Biochemist: Which surface of the target does the binder cover?

Structural biologist: A helical patch and its neighbouring loops on a ribbon-helix-helix CopG domain-containing protein from Pantoea. The binder is a 92-residue minibinder. Every structure and binding effect here is a computed estimate that only experiments could confirm.

Biochemist: The target sequence is: MRHETLPFSAAVRMNEQDKEELRSMTGENPMYSESKIIRAAIRFFGAVSEDVRRDIIIASLNKEDVRPVMRRHGICVPTEMDESSLE

The starting binder is: SAELSDDMFSKEEALHLLREVARALWPVVKEFASPEDKDLVRRFLRTGRASLEEARRIARIMRSVEERRPGAYAPYLVLGELALEELEAEAS

Computed backbone of the complex, before any changes:
């Protein structure tokens, strides 16, 4: 049984592509809910500078890839790890 | 009481998050960590398994990334701290 719930909520509409990407992330680990993924994303986004957040928001509103914005600001954009590097 | 809600991370979820953070930081960690620390992180990346003590040590190793690459990994480090906080809460 629950004793406490999170007291606040927000709603967002999203296009099919964004919803499918969110759904895909839950498929990678089915124990993650969309809510947990969104809460983690907020923590991540809150840890970059105000200038980076502004530029990412602008890129998103312009339907542009945000990864070049991250790179321009020196935020790492991880690539797929080469499994051989673990040997 | 220590009951987990639907909004809290389970041990498995927290370890998965920590593993993803460690994967992102590995390119830096592999350049500075001792052979023993690299083996620990490498094993965790391969298996996804870590005791609470191992997770604490991995988190400490990852915190050193900020000193070596200021700012570049800050948002990933915040996620790593979230994962450790949830593991600590699960263990208590």
């Amino acid at each position: 049984m629950r004793h406490e719930t999170l007291p606040f909520s927000a709603a967002v509409r999203m296009n099919e592509q964004d919803k499918e990407e969110l759904r895909s992330m839950t498929g990678e680990n089915p124990m993650y809910s969309e809510s947990k993924i969104i809460r983690a994303a907020i923590r991540f986004f809150g840890a970059v500078s105000e200038d980076v957040r502004r530029d990412i928001i602008i890129a998103s509103l312009n339907k542009e890839d945000v990864r070049p914005v991250m790179r321009r600001h020196g935020i790492c954009v991880p690539t797929e790890m080469d499994e051989s590097s673990l040997e | 009481s220590a009951e987990l809600s639907d909004d809290m991370f389970s041990k498995e979820e927290a370890l998965h998050l920590l593993r993803e953070v460690a994967r992102a930081l590995w390119p830096v960690v592999k350049e500075f960590a001792s052979p023993e620390d690299k083996d620990l992180v490498r094993r965790f990346l391969r298996t996804g398994r870590a005791s609470l003590e191992e997770a604490r040590r991995i988190a400490r190793i990852m915190r050193s990334v900020e000193e070596r690459r200021p700012g570049a990994y800050a948002p990933y480090l915040v996620l790593g701290e979230l994962a450790l906080e949830e593991l600590e809460a699960e263990a208590s």

Each mutant is made from the incumbent, the best design so far, and compared with it. True or false: relative to the starting binder, V78L would favor binding.

Structural biologist: False; it is predicted to disfavor binding strongly. Val78, on the binder's fourth helix, rests against the target's Arg43 and Ala47. With leucine there, no reliable complex emerges. Leucine is also hydrophobic but reaches farther, so I infer that space is limited.

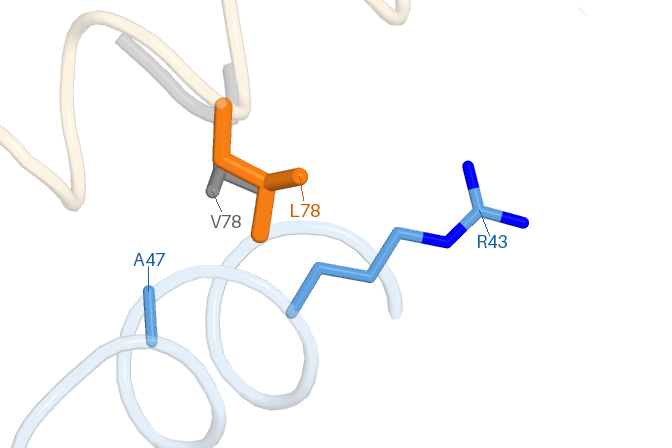
V78L beside target Arg43 and Ala47, with the old side chain gray, the new one orange and target residues blue. Throughout, dashed lines are the polar contacts of just the one model drawn; the text counts only contacts that most of the models share.

Biochemist: Is L45I a neutral change as far as binding goes?

Structural biologist: No, it's predicted to be beneficial, and this mutant becomes the incumbent. On the binder's second helix, either residue touches the target's Leu86. Isoleucine branches closer to the backbone and may fit that hydrophobic neighbour better, though the unchanged contact doesn't explain the gain.

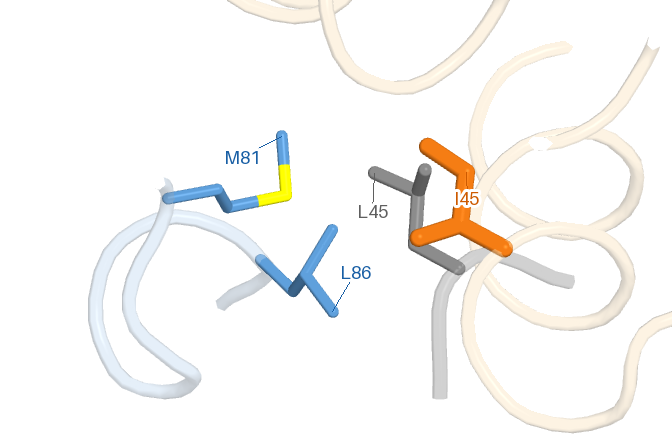
L45I with target Met81 and Leu86.

Biochemist: Judge the L79Y mutant: does binding drop?

Structural biologist: Yes, predicted binding drops sharply. Leu79, on the binder's fourth helix, lies against the target's Ala40 and Phe44, while the mutant has no dependable placement. That nonpolar patch probably cannot accommodate tyrosine's larger ring and polar hydroxyl.

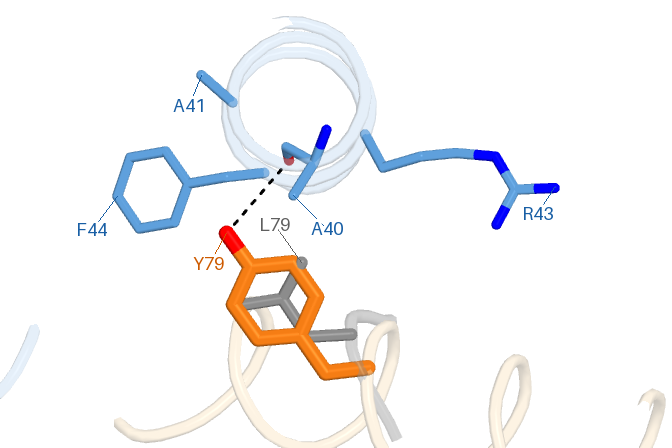
L79Y among target Ala40, Ala41, Arg43 and Phe44.

Biochemist: Does binding get worse or better with E13D?

Structural biologist: Much worse, the predictions say. Glu13, on the binder's first helix, forms a salt bridge with the target's Lys36, touches Met31 and Tyr32, and makes a backbone hydrogen bond to that tyrosine. Aspartate keeps the charge, yet the binding arrangement becomes uncertain. Being one carbon shorter, it may not reach the lysine properly.

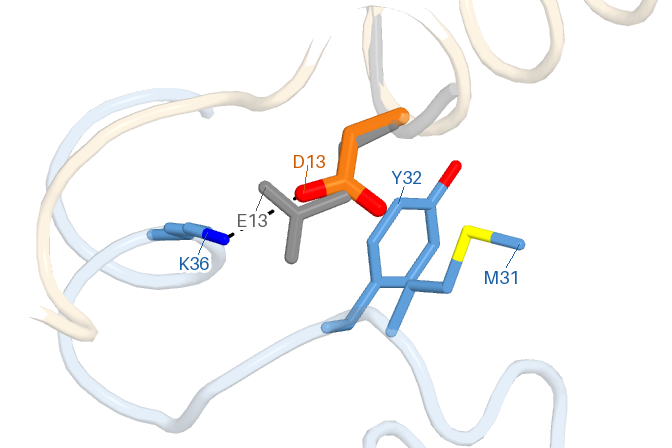
E13D near target Met31, Tyr32 and Lys36.

Biochemist: What does D7A do to the binder's affinity?

Structural biologist: It raises the computed affinity and is carried forward with L45I. In the binder's N-terminal loop, Asp7 hydrogen-bonds to the target's Ser33, touches Lys36 and makes a backbone hydrogen bond to Arg39. Alanine instead offers its methyl group to the target's Leu6. Elsewhere, binder Asp6 gains a hydrogen bond to target Ser35, binder Arg46 gains a salt bridge to target Glu87, and binder Glu12 leaves target Met31. The loop may settle more comfortably with a small, uncharged residue.

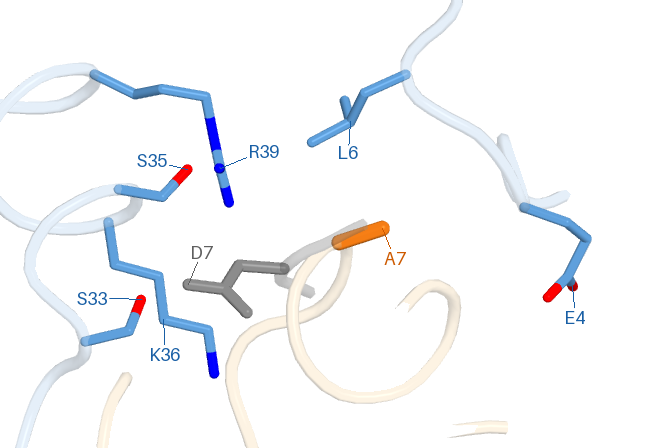
D7A with target Leu6, Ser33, Ser35, Lys36 and Arg39.

Biochemist: Is E13K/L79F an improvement or a regression over the incumbent?

Structural biologist: A large predicted regression, with no trustworthy bound structure. Lysine replaces the binder's Glu13 with a positive charge facing the target's Lys36, while phenylalanine adds bulk where binder Leu79 meets target Ala40 and Phe44. Repulsion, crowding or both could be responsible.

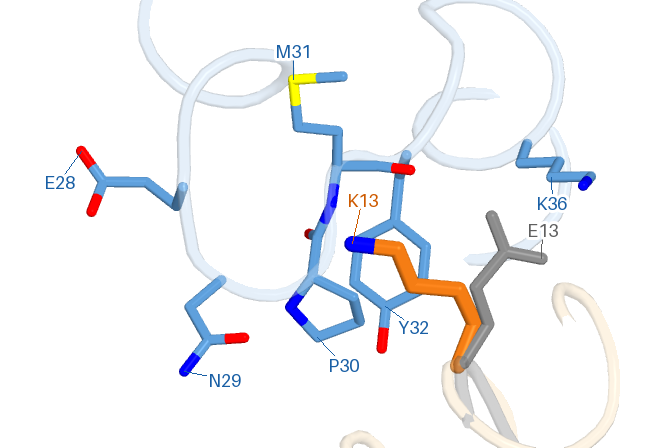
E13K laid onto the earlier design's pose, near target Pro30, Tyr32 and Lys36.

Biochemist: True or false: E13L would favor binding.

Structural biologist: False; it is expected to weaken binding greatly. The incumbent's Glu13 contacts the target's Pro30, Tyr32 and Lys36, but this mutant cannot be placed with confidence. Leucine could supply nonpolar contact but no salt bridge, which suggests that the carboxylate matters.

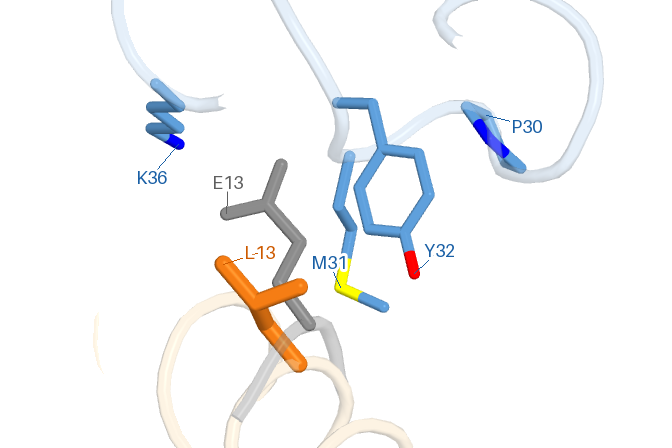
E13L beside target Pro30, Met31, Tyr32 and Lys36.

Biochemist: Is E13N/L82T neutral for binding?

Structural biologist: No, it's modelled as highly detrimental, leaving no well-defined interface. Asparagine lacks the charge and reach that binder Glu13 offers target Lys36. On the binder's fourth helix, threonine is smaller and less suited to a helix than Leu82, which touches target Ala40. I can't separate their effects.

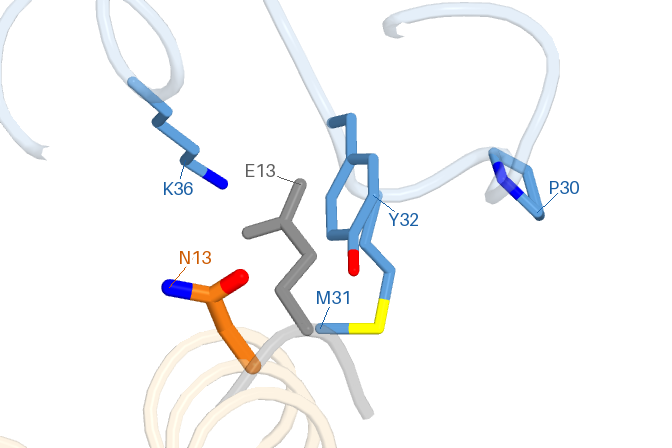
E13N with target Pro30, Met31, Tyr32 and Lys36.

Biochemist: Judge the E12F mutant: does binding drop?

Structural biologist: No, predicted binding holds about steady, so the incumbent stays. Glu12, on the binder's first helix, leans on the target's Pro30, whereas phenylalanine only grazes Met31. The target's Tyr32 gains a contact with binder Leu17 but loses its backbone hydrogen bond with binder Glu13. The ring seems to find little surface to bury itself against.

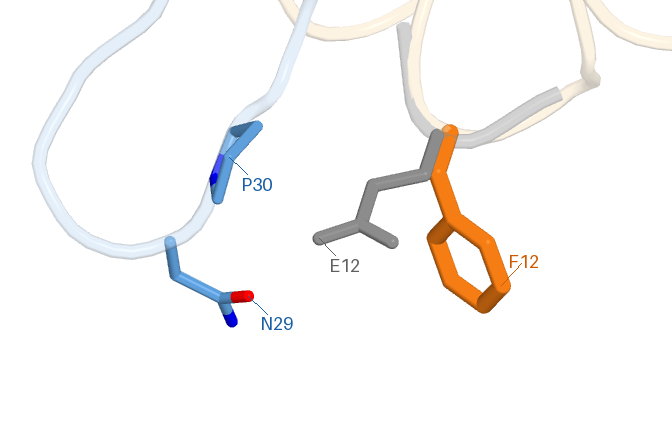
E12F near target Asn29 and Pro30.

Biochemist: Does binding get worse or better with A72G/L79G?

Structural biologist: Far worse in the prediction, with no convincing complex. Ala72, on the binder's fourth helix, shares a backbone-to-backbone hydrogen bond with target Cys76, and binder Leu79 covers target Ala40 and Phe44. Glycine could in principle keep that bond, but it cannot replace leucine's side chain, and two glycines may loosen the helix. Neither mutation can be singled out.

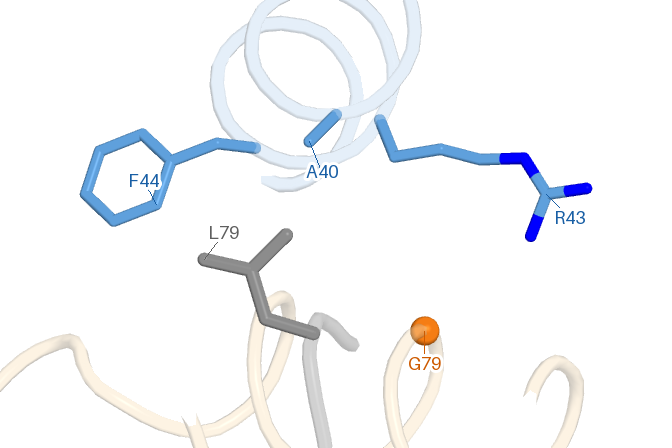
L79G laid onto the earlier design's pose, beside target Ala40, Arg43 and Phe44.

Biochemist: What does D6N/E13H do to affinity?

Structural biologist: It lowers the computed affinity steeply, and the binder's position becomes unreliable. In the binder's loop, Asp6 hydrogen-bonds to the target's Ser33 and Ser35, with a backbone bond to Arg39, while binder Glu13 pairs with target Lys36. Removing two negative charges beside this basic stretch plausibly hurts, though each mutation's share is unknown.

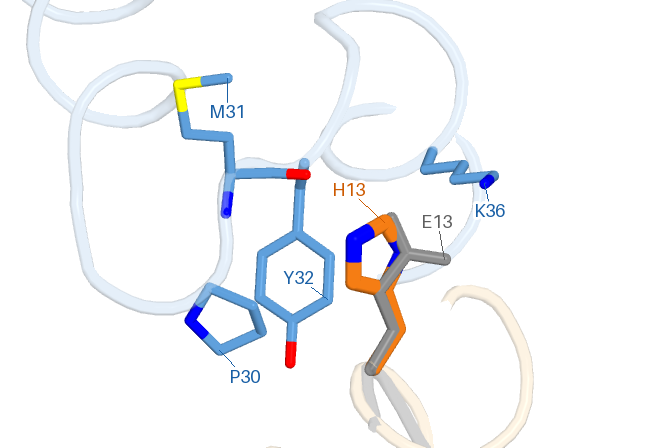
E13H laid onto the earlier design's pose, with target Pro30, Met31, Tyr32 and Lys36.

Biochemist: In terms of binding, is A24I an improvement or a regression?

Structural biologist: A predicted improvement, so it joins L45I and D7A in the incumbent. On the binder's first helix, both alanine and isoleucine touch the target's Pro78, and the larger side chain probably covers more of that ring. In the binder's loop, Asp6 gives up hydrogen bonds to target Ser35 and Arg39 for a backbone bond to target Lys36, while binder Ala7 gains one to Arg39.

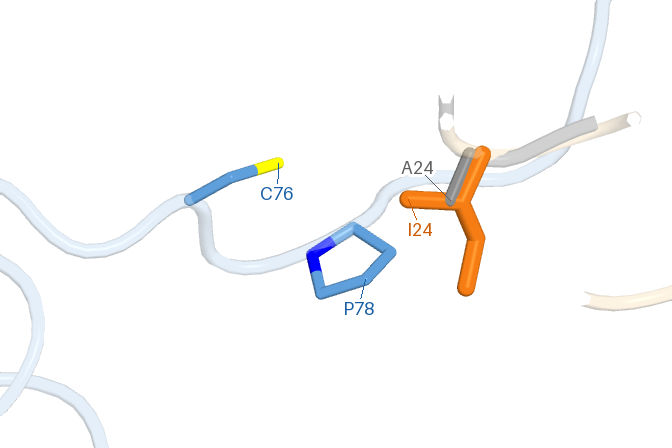
A24I beside target Cys76 and Pro78.

Biochemist: True or false: P75S/L82R would favor binding.

Structural biologist: False; modelled binding is much poorer, without a credible docked arrangement. On the binder's fourth helix, Pro75 nestles against target Phe44 and Val48, and Leu82 against target Ala40 and Arg43. Serine may sacrifice hydrophobic contact, and arginine may repel Arg43. Either could account for the loss.

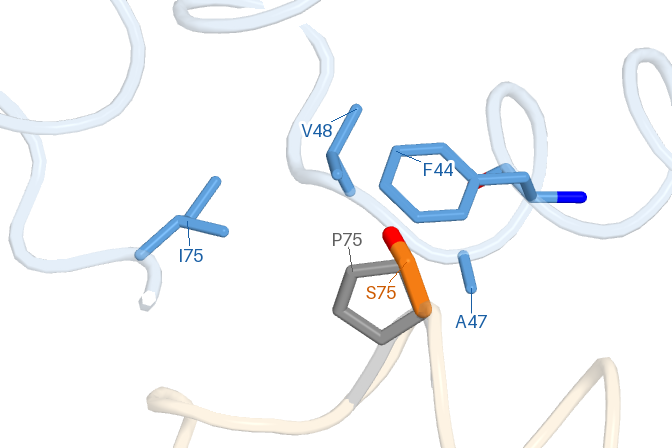
P75S laid onto the earlier design's pose, among target Phe44, Ala47, Val48 and Ile75.

Biochemist: Is V78A/E90N a neutral change?

Structural biologist: No, it's computed to be beneficial, and both fourth-helix mutations are kept. The binder's Ala78 only brushes target Arg43 and Ala47, where valine sits firmly. Binder Glu90 skims target Met1, while asparagine has no lasting contact. Binder Lys30 gains a hydrogen bond to the backbone of target Ser85, and binder Pro75 reaches target Ile75, though binder Met8 loses its backbone bond to target Lys36. Less bulk at position 78 may let the helix settle, which would fit V78L, but neither mutation is assessed alone.

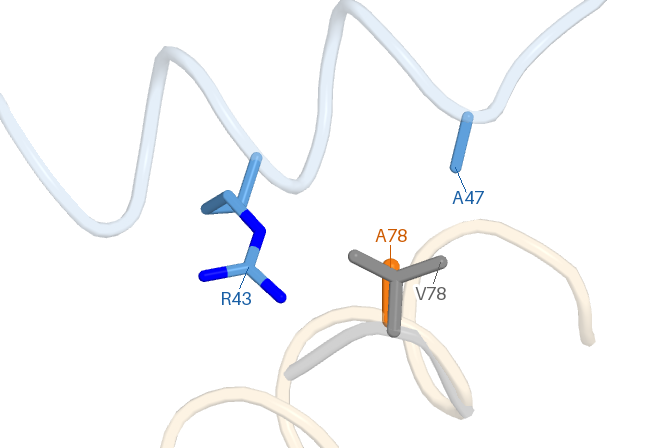
V78A with target Arg43 and Ala47.

Biochemist: Judge the E20S mutant: does binding drop?

Structural biologist: No, it's expected to stay roughly level, and the incumbent stands. On the binder's first helix, Glu20 scarcely reaches the target's Tyr32, and serine makes no consistent contact. There appears to be little to lose here.

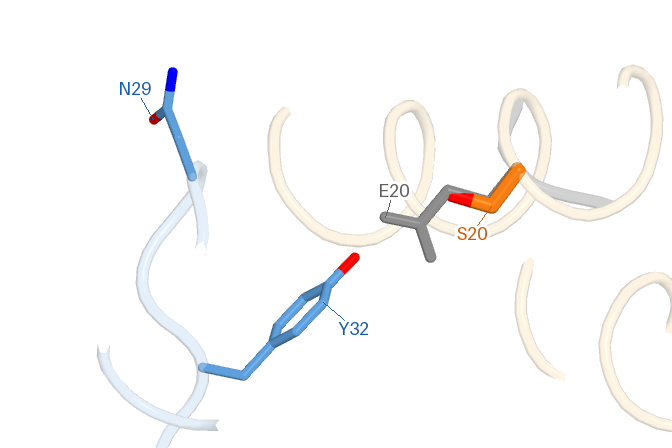
E20S near target Asn29 and Tyr32.

Biochemist: Does binding get worse or better with M8E?

Structural biologist: Most likely neither, going by the predictions, so methionine stays. Met8, in the binder's loop, touches the target's Leu6. Glutamate keeps that contact and adds a salt bridge to target Arg2 and a backbone hydrogen bond to target Lys36, while binder His16 meets target Asn29. The cost of drawing charges out of water may offset these additions.

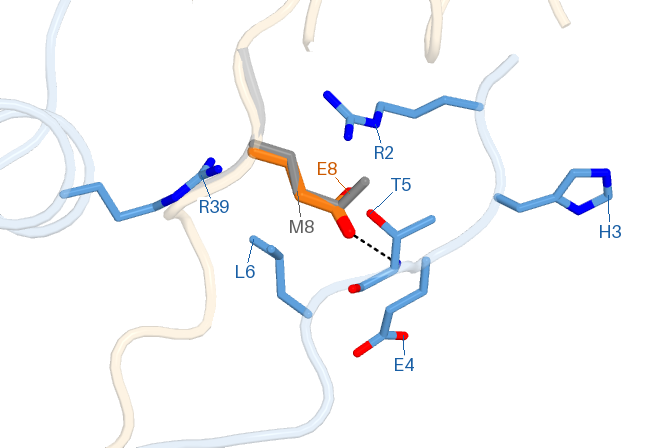
M8E with target Arg2, Glu4, Leu6 and Arg39.

Biochemist: What does M8Q do to affinity?

Structural biologist: Nothing meaningful; predicted affinity holds steady, and the mutation is not kept. Like methionine, the binder's glutamine touches target Leu6, and it also contacts target Arg2 and hydrogen-bonds to the backbone of target Glu4. The contacts alone don't explain the lack of a gain.

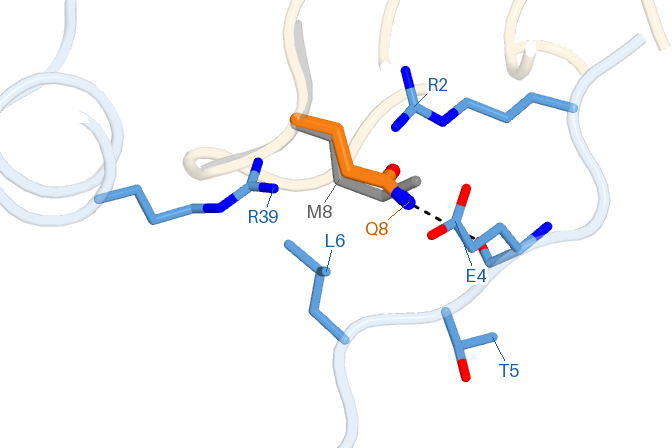
M8Q beside target Arg2, Glu4, Leu6 and Arg39.

Biochemist: Which design is best overall?

Structural biologist: The one carrying D7A/A24I/L45I/V78A/E90N, which is predicted to bind far better than the start and has a confidently modelled interface. Its sequence is: SAELSDAMFSKEEALHLLREVARILWPVVKEFASPEDKDLVRRFIRTGRASLEEARRIARIMRSVEERRPGAYAPYLALGELALEELEANAS

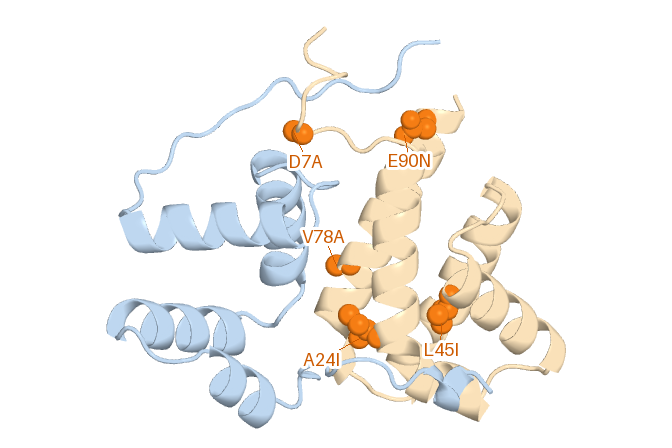
The whole final complex, with the target pale blue, the binder pale orange and side chains that differ from the start as orange spheres.

Biochemist: What does this target want from a binder?

Structural biologist: The predictions favor glutamate at binder position 13, apparently for both its charge and its reach toward target Lys36, and leucine at 79 against target Ala40 and Phe44. They favor isoleucine at binder positions 24 and 45, against target Pro78 and Leu86 respectively, and alanine at 7. A small residue at 78 also looks suitable, although alanine's benefit is only seen together with E90N.

Around these, the binder's Pro75, Tyr76 and Leu82 extend the hydrophobic face, its Ala72 bonds to the backbone of target Cys76, and its Glu85 and Glu86 pair with target Arg43 and Arg39, though none is mutated alone.

The predictions argue against shortening binder Glu13 or removing its negative charge, and against leucine at 78 or tyrosine at 79. Phenylalanine or glycine at 79 and polar residues at 75 or 82 are suspect too, but only from double mutants. The substitutions at binder positions 8, 12 and 20 leave predicted binding about the same, even when they add contacts.